# Designing an antibody Fv against a PepSY domain-containing protein

The target is a PepSY domain-containing protein from Cytophagales, or possibly one domain of it.

Target sequence: MEIVGVKEAAKSALNFYRDIYPEIQGELIEEVEYEPEQQVWLITLSFPVENDSQTVAFLQPKMKRRFKVFRINSTTGEVESMKIREFSNESTPV

Starting Fv, with each chain numbered sequentially: VH: EVQLVQSGAEVKKPGASVKVSCKASGYTFNYYDIHWVRQAPGQGLEWIGYIDLDDGKTTYRRKFQGRVTMTADTSTSTVYMELSSLRSEDTAVYYCARESLALDFLDYWGQGTLVTVSS VL: DVQVTQSPSSLSASVGDRVTITCRSSQSLLDSYGNNYLSWYLHKPGKAPQLLIYEASNRASGVPDRFSGSGSGTDFTLTISSLQPEDFATYYCQQSKDYPFTFGQGTKVEIK

The two are predicted to dock like this:
């Protein structure tokens, strides 16, 4: 039984996200993980958003990164879910 | 921290072969493709090809087809590029680079390996 | 093969100058999802190339705000808003829409 490769899974997540939010740019694939028991790829996507606090925006960079985790069916390559990931205190390497 | 560390400089005669190594660390080796790019003296960057580390499939630029072989050793997280039938125009700095998983750009590069081909 | 052509081949500039480099592709680099497969790299002799811009307009991690990319499809621009001493280097655009990947011929930015 063949499974979808990580590159195809990552593109599925990116394309799914961009179909929903076509205005967002600067997405990155931050993490990938395969869960063999559930036969899914976990793809973590990051993307820039504006800081939404008026005080923070004045004193801080206008942009920060948010994260979403996609579950990709490893057999079909289809996105099963997209969920918000907790914010990290450290930047993820590109 | 993602790093790609290449083997040292090589001096070769025309007609010989060279094998350059690229050791990866700081990420899951098999998930990312590794590309090779070279720069001859006074010239720009020239793409050579890549190896898909998940399935071992390779794609080479046509001018190198038949002279280049890319392989990998997953136990050491190392990619190799072997170039045979060397000519003086193959004198160049050879770089390995990791392809991102989306949009296919080269996000991390090795330090480069100078290969000099002279009689 | 998809060709990318940079202009100019070289330029001389002073610290503080605004610098603009263009890259033109022989075919559109835009896919049906709106992705532009065009990146920009900085390269200094004796050092590895460094990614500056991905997907035409997005700065890579750690790249200063003075670097910006723009354009879509076939025409792309890299702008350095206020040139700094460390910016004197050769800049390359690169398409990754189709194999073989191809680089522009490079633009050398030199001190005036």
């Amino acid at each position: 039984m063949e499974i979808v490769g990580v590159k195809e899974a990552a593109k599925s997540a990116l394309n799914f996200y961009r179909d929903i939010y076509p205005e967002i740019q600067g997405e990155l694939i931050e993490e990938v993980e395969y869960e063999p028991e559930q036969q899914v790829w976990l793809i973590t996507l990051s993307f820039p958003v504006e800081n939404d606090s008026q005080t923070v925006a004045f004193l801080q960079p206008k942009m920060k990164r948010r994260f979403k985790v996609f579950r990709i069916n490893s057999t079909t390559g289809e996105v099963e879910s997209m969920k918000i990931r907790e914010f990290s205190n450290e930047s993820t390497p590109v | 921290e993602v790093q790609l560390v290449q083997s040292g400089a090589e001096v070769k005669k025309p007609g010989a072969s060279v094998k350059v190594s690229c050791k990866a660390s700081g990420y899951t080796f098999n998930y990312y493709d590794i590309h090779w790019v070279r720069q001859a003296p006074g010239q720009g960057l020239e793409w050579i090809g890549y190896i898909d580390l998940d399935d071992g499939k390779t794609t080479y630029r046509r001018k190198f087809q038949g002279r280049v072989t890319m392989t990998a050793d997953t136990s050491t997280s190392t990619v190799y590029m072997e170039l045979s039938s060397l000519r003086s125009e193959d004198t160049a700095v050879y770089y390995c680079a990791r392809e991102s998983l989306a949009l296919d750009f080269l996000d991390y590069w090795g330090q480069g390996t100078l290969v000099t081909v002279s009689s | 093969d998809v060709q990318v052509t940079q202009s100019p081949s070289s330029l001389s500039a002073s610290v503080g100058d605004r610098v603009t480099i263009t890259c033109r592709s022989s075919q559109s680099l835009l896919d049906s999802y709106g992705n532009n497969y065009l990146s920009w790299y900085l390269h200094k002799p004796g050092k590895a190339p460094q990614l500056l811009i991905y997907e035409a307009s997005n700065r890579a991690s750690g790249v200063p705000d003075r670097f910006s990319g723009s354009g879509s499809g076939t025409d792309f621009t890299l702008t350095i808003s206020s040139l700094q001493p460390e910016d004197f280097a050769t800049y390359y655009c690169q398409q990754s829409k189709d194999y073989p990947f191809t680089f522009g011929q490079g633009t050398k930015v030199e001190i005036k």

Every structure and effect described here is a computed prediction rather than a measurement.

1. The bottom line on heavy-chain Leu101 to Trp is poorer predicted binding. In the starting design, which serves as the parent sequence, this CDR-H3 leucine rests against Ala10 on a target helix and Ile29 on a target strand. With tryptophan in its place, the Fv has no reliable modelled position on the target, so there are no new contacts to trust. Both side chains are hydrophobic, which suggests that the trouble is fit: a broad, rigid indole may be too much for a spot that accommodates leucine. Leu101 stays.

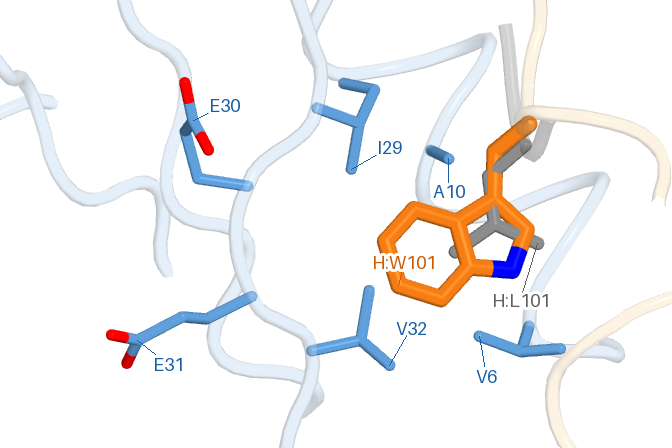
Heavy-chain Leu101 to Trp, with the old side chain in gray, the new one in orange, and target residues including Val6, Ala10, Ile29 and Val32 in blue. Throughout, dashed lines are the polar contacts of just the one model drawn; a bond that most other predictions lack is treated as absent in the text.

2. For the light-chain Tyr54 to Gln mutant, the computed verdict is detrimental. Although it is a framework residue, Tyr54 hydrogen-bonds to the backbone of target Gly26 and lies against both Gly26 and Leu28. The mutant cannot be placed on the target with confidence. Glutamine can also form hydrogen bonds, so a polar group alone seems insufficient, and the ring's flat surface or reach probably matters. The parent sequence is kept.

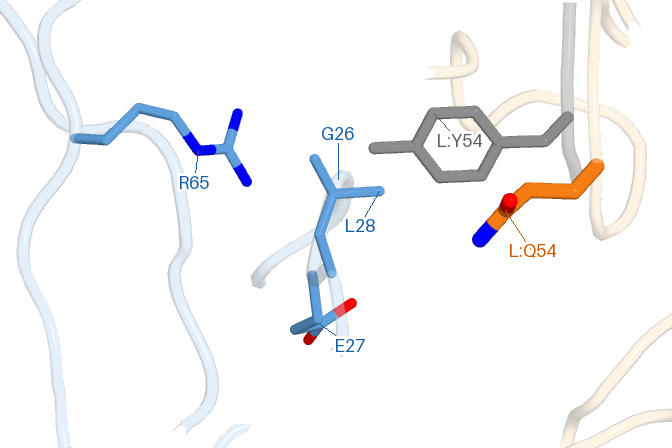
Light-chain Tyr54 to Gln, shown with target Gly26, Glu27, Leu28 and Arg65.

3. In a word, the prediction for light-chain Tyr33 to Leu is neutral. This CDR-L1 tyrosine touches Asn15 and Asp19 on the target helix, while leucine keeps only the contact with Asn15. Since that loss has no clear cost, the tyrosine apparently gains little from lying beside the aspartate's negative charge. The substitution is not carried forward.

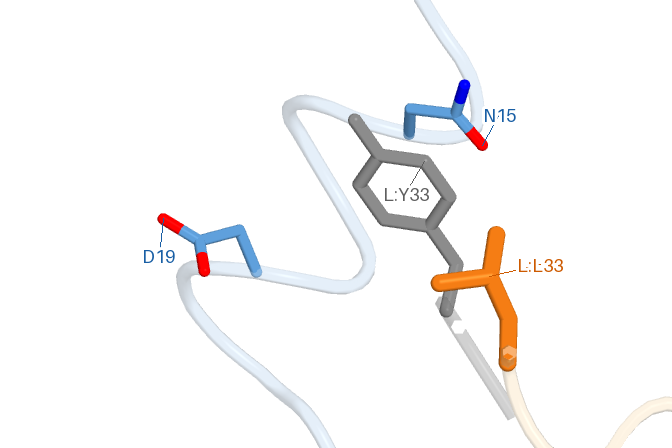
Light-chain Tyr33 to Leu, shown with target Asn15 and Asp19.

4. What heavy-chain Leu101 to Pro produces is weaker predicted binding. Leucine's contacts with target Ala10 and Ile29 give way to a complex too uncertain to interpret. Proline has less reach, restricts the backbone and lacks an amide hydrogen, so it may both reduce the packing and reshape CDR-H3. Together with the tryptophan mutant, this suggests that the position needs a particular size and shape as well as nonpolar character. The parent sequence keeps its leucine.

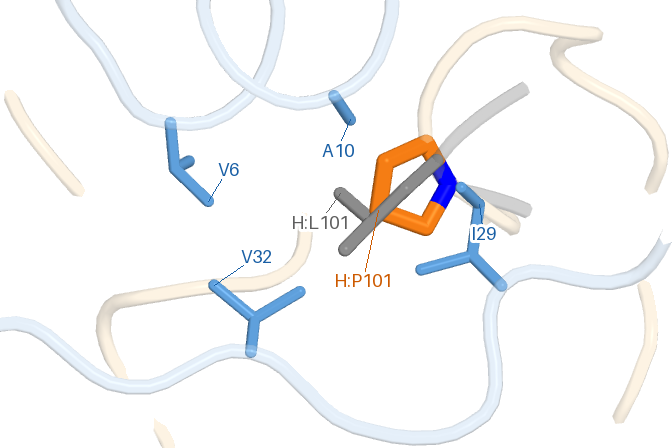
Heavy-chain Leu101 to Pro, shown with target Val6, Ala10, Ile29 and Val32.

5. Once light-chain Tyr54 to Asn is in the sequence, affinity is expected to be lower. No dependable arrangement emerges to show what becomes of the tyrosine's contacts with target Gly26 and Leu28. Asparagine carries the same amide as glutamine on a shorter stem, so it plausibly struggles both to reach the glycine backbone and to cover the leucine. Tyr54 remains in place.

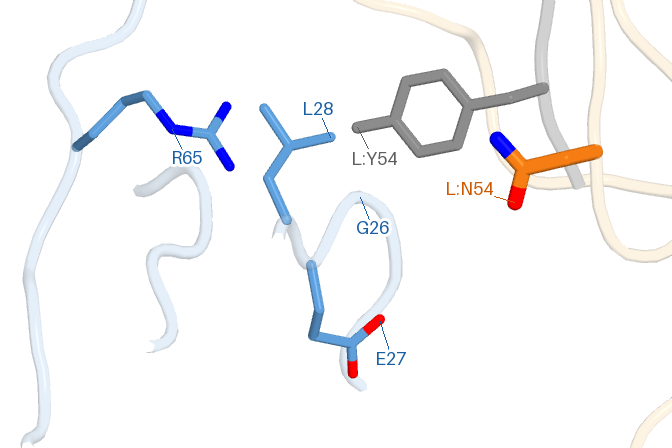
Light-chain Tyr54 to Asn, shown with target Gly26, Glu27, Leu28 and Arg65.

6. The light-chain Tyr54 to Val mutant comes out as detrimental in the prediction. Valine is nonpolar and could in principle suit target Leu28, but it is short and has no side-chain group that can bond to the backbone of Gly26. Again, the modelled complex is unreliable. With glutamine, asparagine and valine all falling short, a reasonable inference is that tyrosine works by combining length, a packing surface and a polar tip. The parent sequence is unchanged.

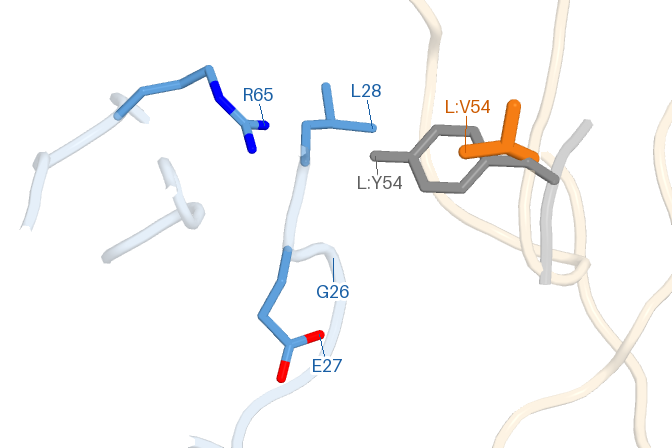
Light-chain Tyr54 to Val, shown with target Gly26, Glu27, Leu28 and Arg65.

7. Summed up in a word, heavy-chain Asp107 to His is predicted to be worse. This CDR-H3 aspartate has no consistent contact with the target, and the histidine mutant has no trustworthy placement, so the contacts do not explain the result. One possibility is that the aspartate helps hold the loop in shape, as residues near the base of CDR-H3 often do. Asp107 is retained.

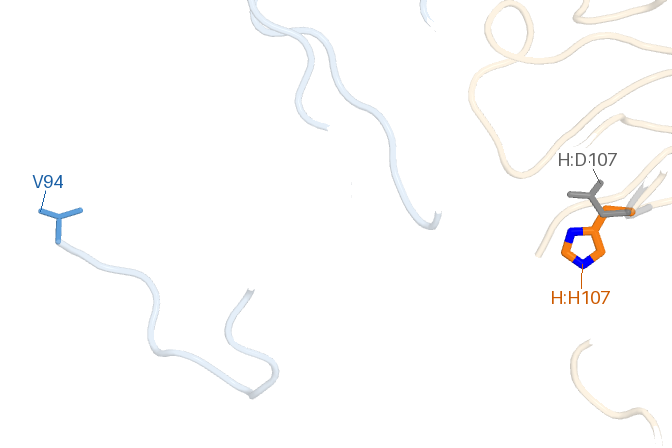
Heavy-chain Asp107 to His, shown with target Val94.

8. Light-chain Asn35 to Tyr produces tighter modelled binding. The CDR-L1 asparagine touches target Arg18 and hydrogen-bonds to it. Tyrosine still lies against Arg18, but it also reaches target Leu14 and forms hydrogen bonds to the Leu14 backbone and to target Glu27. Nearby, the backbone of light-chain Gly34 gains a hydrogen bond to Arg18, and light-chain Tyr37 gains one to target Lys11. Light-chain Glu55 loses its salt bridge with Arg18, along with an unfavorable closeness to the like-charged Glu27. The larger side chain probably helps by spanning more of the target surface, though the gain cannot be assigned to any single contact. This mutant becomes the parent sequence.

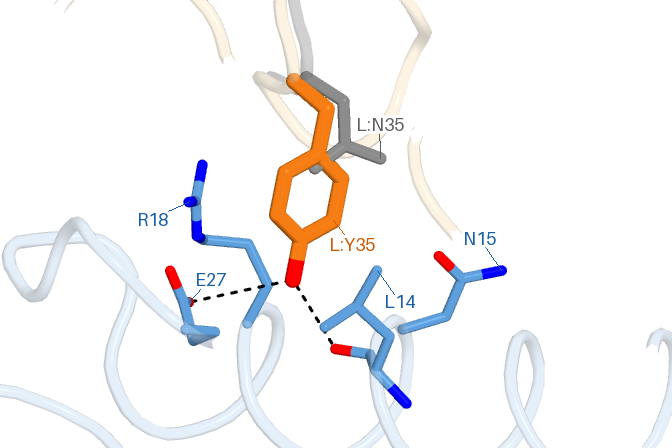
Light-chain Asn35 to Tyr, shown with target Leu14, Asn15, Arg18 and Glu27.

9. With heavy-chain Tyr31 to Phe in the sequence, predicted affinity is essentially unchanged. Either ring at this CDR-H1 position sits against target Val6, Val32 and Trp41. The substitution removes only the hydroxyl, so the ring appears to do the work, as would be expected on such a hydrophobic patch. With no clear gain from phenylalanine, the parent sequence keeps Tyr31.

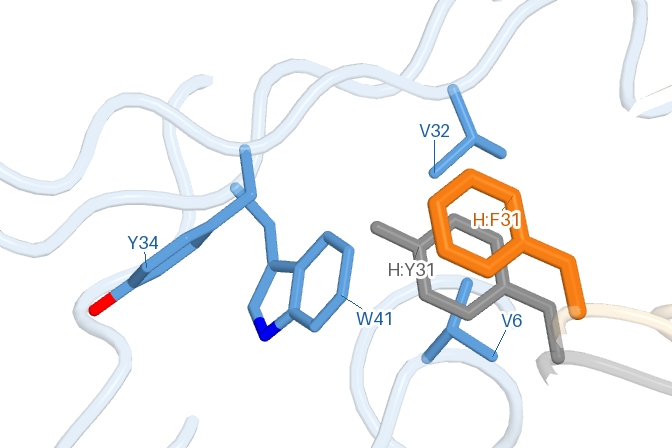
Heavy-chain Tyr31 to Phe, shown with target Val6, Val32, Tyr34 and Trp41.

10. The bottom line on light-chain Tyr33 to Arg is greatly improved predicted binding. Where tyrosine simply rests against target Asn15 and Asp19, arginine keeps the Asn15 contact, adds a hydrogen bond to it and forms a salt bridge with Asp19. A long, positively charged side chain suits this pairing of an amide and an acid one helical turn apart, and that likely drives the gain. Contacts also shift in CDR-H3: heavy-chain Leu101 trades target Val6 for Lys7, the backbone of heavy-chain Ala102 bonds to target Lys11, and heavy-chain Leu103 meets target Leu28. Meanwhile, light-chain Gly34 and Tyr35 lose their hydrogen bonds to target Arg18 and the Leu14 backbone, respectively. Arg33 joins Tyr35 in the parent sequence.

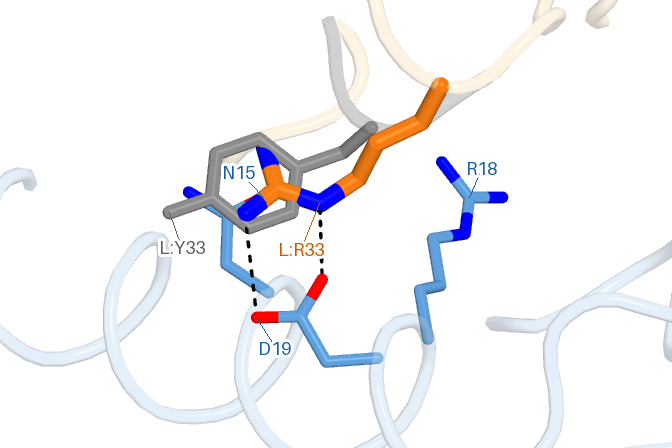
Light-chain Tyr33 to Arg, shown with target Asn15, Arg18 and Asp19.

11. For the light-chain Arg33 to Leu mutant, the computed verdict is strongly detrimental. Leucine only grazes target Asn15, and both the hydrogen bond to that residue and the salt bridge with Asp19 disappear. Heavy-chain Leu101 also loses contact with target Lys7, and light-chain Tyr35 loses contacts it makes in the parent sequence with target Gln25 and the Ile24 backbone. Leucine is neutral in mutant 3, but there it replaces a tyrosine that has no salt bridge to lose. Both results fit the idea that this position rewards charge and hydrogen bonding more than packing alone. Arg33 stays.

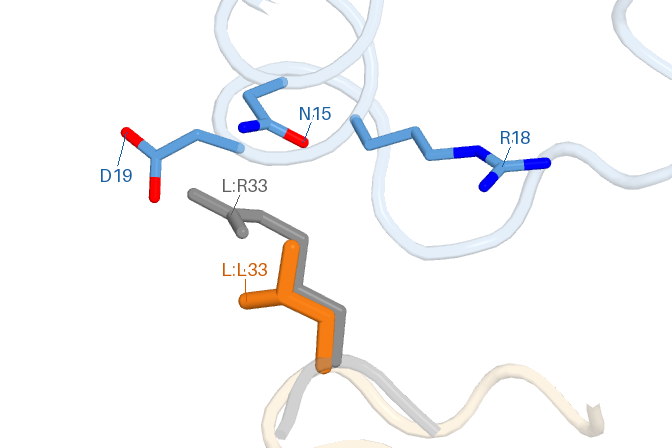
Light-chain Arg33 to Leu, shown with target Asn15, Arg18 and Asp19.

12. If one word has to cover the predicted effect of heavy-chain Asn30 to Thr, it is neutral. Neither side chain makes a lasting contact with the target, even though this CDR-H1 position is next to heavy-chain Tyr31. Exchanging one small polar residue for another here seems to leave the interface undisturbed, and the substitution is not adopted.

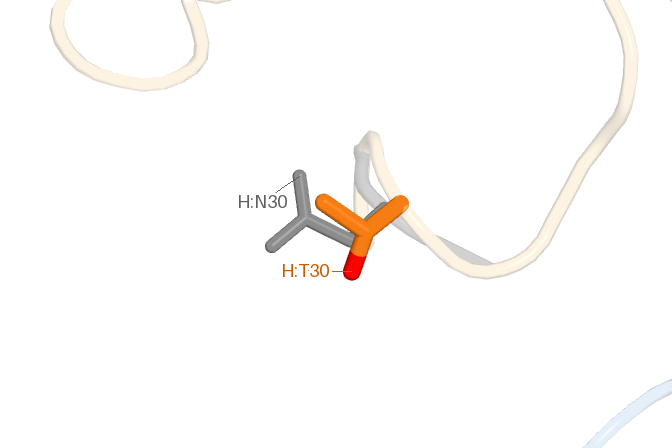
Heavy-chain Asn30 to Thr, with no target residue close enough to be drawn.

13. What light-chain Lys97 to Leu produces is much the same predicted binding. The substitution replaces a positive charge in CDR-L3 with a hydrophobic group, but neither residue engages the target consistently. That probably explains why so large a chemical change makes so little difference. The parent sequence keeps Lys97.

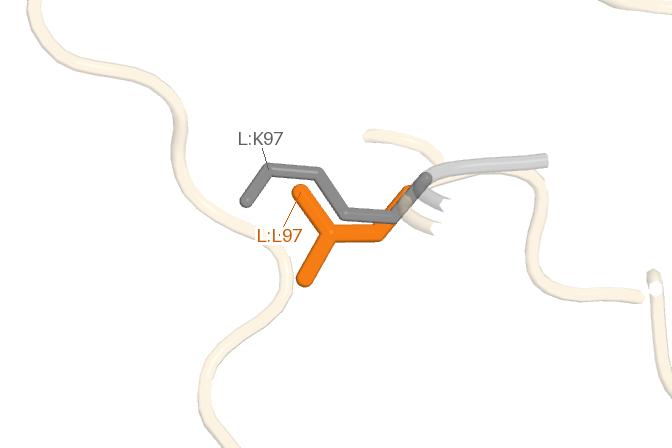
Light-chain Lys97 to Leu, with no target residue near enough to show.

14. Once light-chain Leu30 to Val is in place, affinity is expected to stay about level. This position shares CDR-L1 with Arg33 and Tyr35, yet neither leucine nor valine is in regular contact with the target. The loop appears to tolerate the smaller hydrophobic side chain without benefiting from it, and Leu30 is retained.

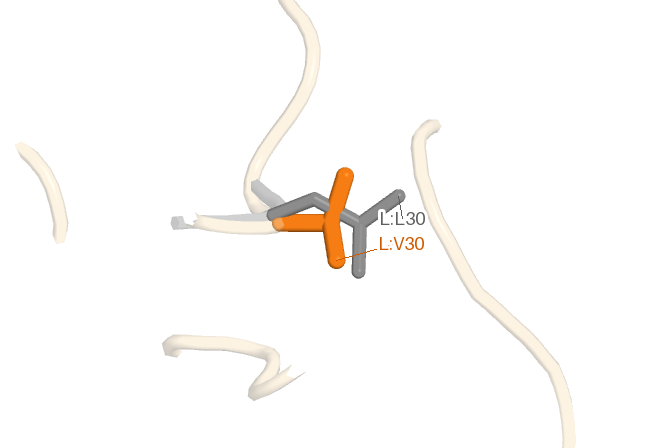
Light-chain Leu30 to Val, with no target residue close enough to appear.

15. The bottom line on light-chain Asn58 to Leu is much poorer predicted binding. This CDR-L2 asparagine sits against target Gly26 and hydrogen-bonds to its backbone. Leucine touches both Gln25 and Gly26 in that target loop, but its side chain cannot form the bond. Elsewhere, heavy-chain Phe105 loses contact with target Leu28, and light-chain Tyr35 lets go of target Gln25 and the Ile24 backbone. The likely lesson is that this stretch of backbone needs a polar partner, and that nonpolar contact of similar bulk is no replacement. Asn58 stays.

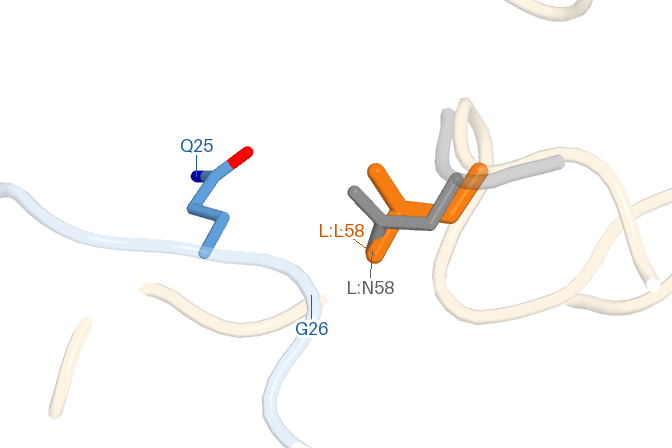
Light-chain Asn58 to Leu, shown with target Gln25 and Gly26.

The best design overall is mutant 10, which carries light-chain Asn35 to Tyr and light-chain Tyr33 to Arg. It is predicted to bind far better than the starting Fv, with moderate confidence in the modelled interface.

Final sequence: VH: EVQLVQSGAEVKKPGASVKVSCKASGYTFNYYDIHWVRQAPGQGLEWIGYIDLDDGKTTYRRKFQGRVTMTADTSTSTVYMELSSLRSEDTAVYYCARESLALDFLDYWGQGTLVTVSS VL: DVQVTQSPSSLSASVGDRVTITCRSSQSLLDSRGYNYLSWYLHKPGKAPQLLIYEASNRASGVPDRFSGSGSGTDFTLTISSLQPEDFATYYCQQSKDYPFTFGQGTKVEIK

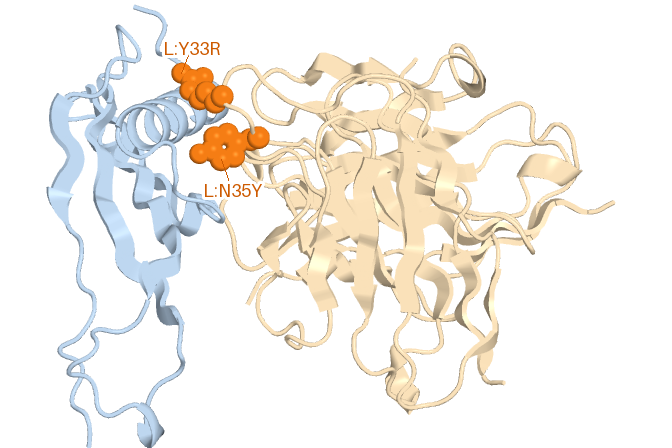
The whole final complex, with the target in pale blue, the Fv in pale orange, and the substituted light-chain Arg33 and Tyr35 side chains as orange spheres.

Against this target, the predictions favor a light chain that matches the polar groups of the helix and the loop after it. Light-chain position 33 does best with arginine, whose positive tip meets target Asn15 and Asp19. Light-chain position 35 does better with tyrosine than asparagine, and in the final model it reaches from target Arg18 to Gln25 and the Ile24 backbone. Light-chain Tyr54 and Asn58 are worth keeping as hydrogen-bond partners for the backbone of target Gly26, with the tyrosine ring also covering Leu28.

On the heavy chain, the predictions favor a medium-sized aliphatic residue such as Leu101 beside target Ile29 and Val32, and accept either tyrosine or phenylalanine at position 31 against target Val6, Val32 and Trp41. In the final model, heavy-chain Ala102, Leu103 and Phe105 add nonpolar contact around target Leu14 and Leu28, and heavy-chain Asp33 and Asp52 form salt bridges with target Lys7. Light-chain Glu55 is again paired with target Arg18 and close to Glu27. None of these supporting residues is tested by a substitution, so their importance is less certain.

The predictions argue against tryptophan or proline at heavy-chain 101, histidine at heavy-chain 107, smaller nonaromatic residues at light-chain 54, and leucine in place of light-chain Arg33 or Asn58. They favor preserving the hydrophobic fit of the heavy chain while giving the target's charges and exposed backbone complementary partners that can reach them.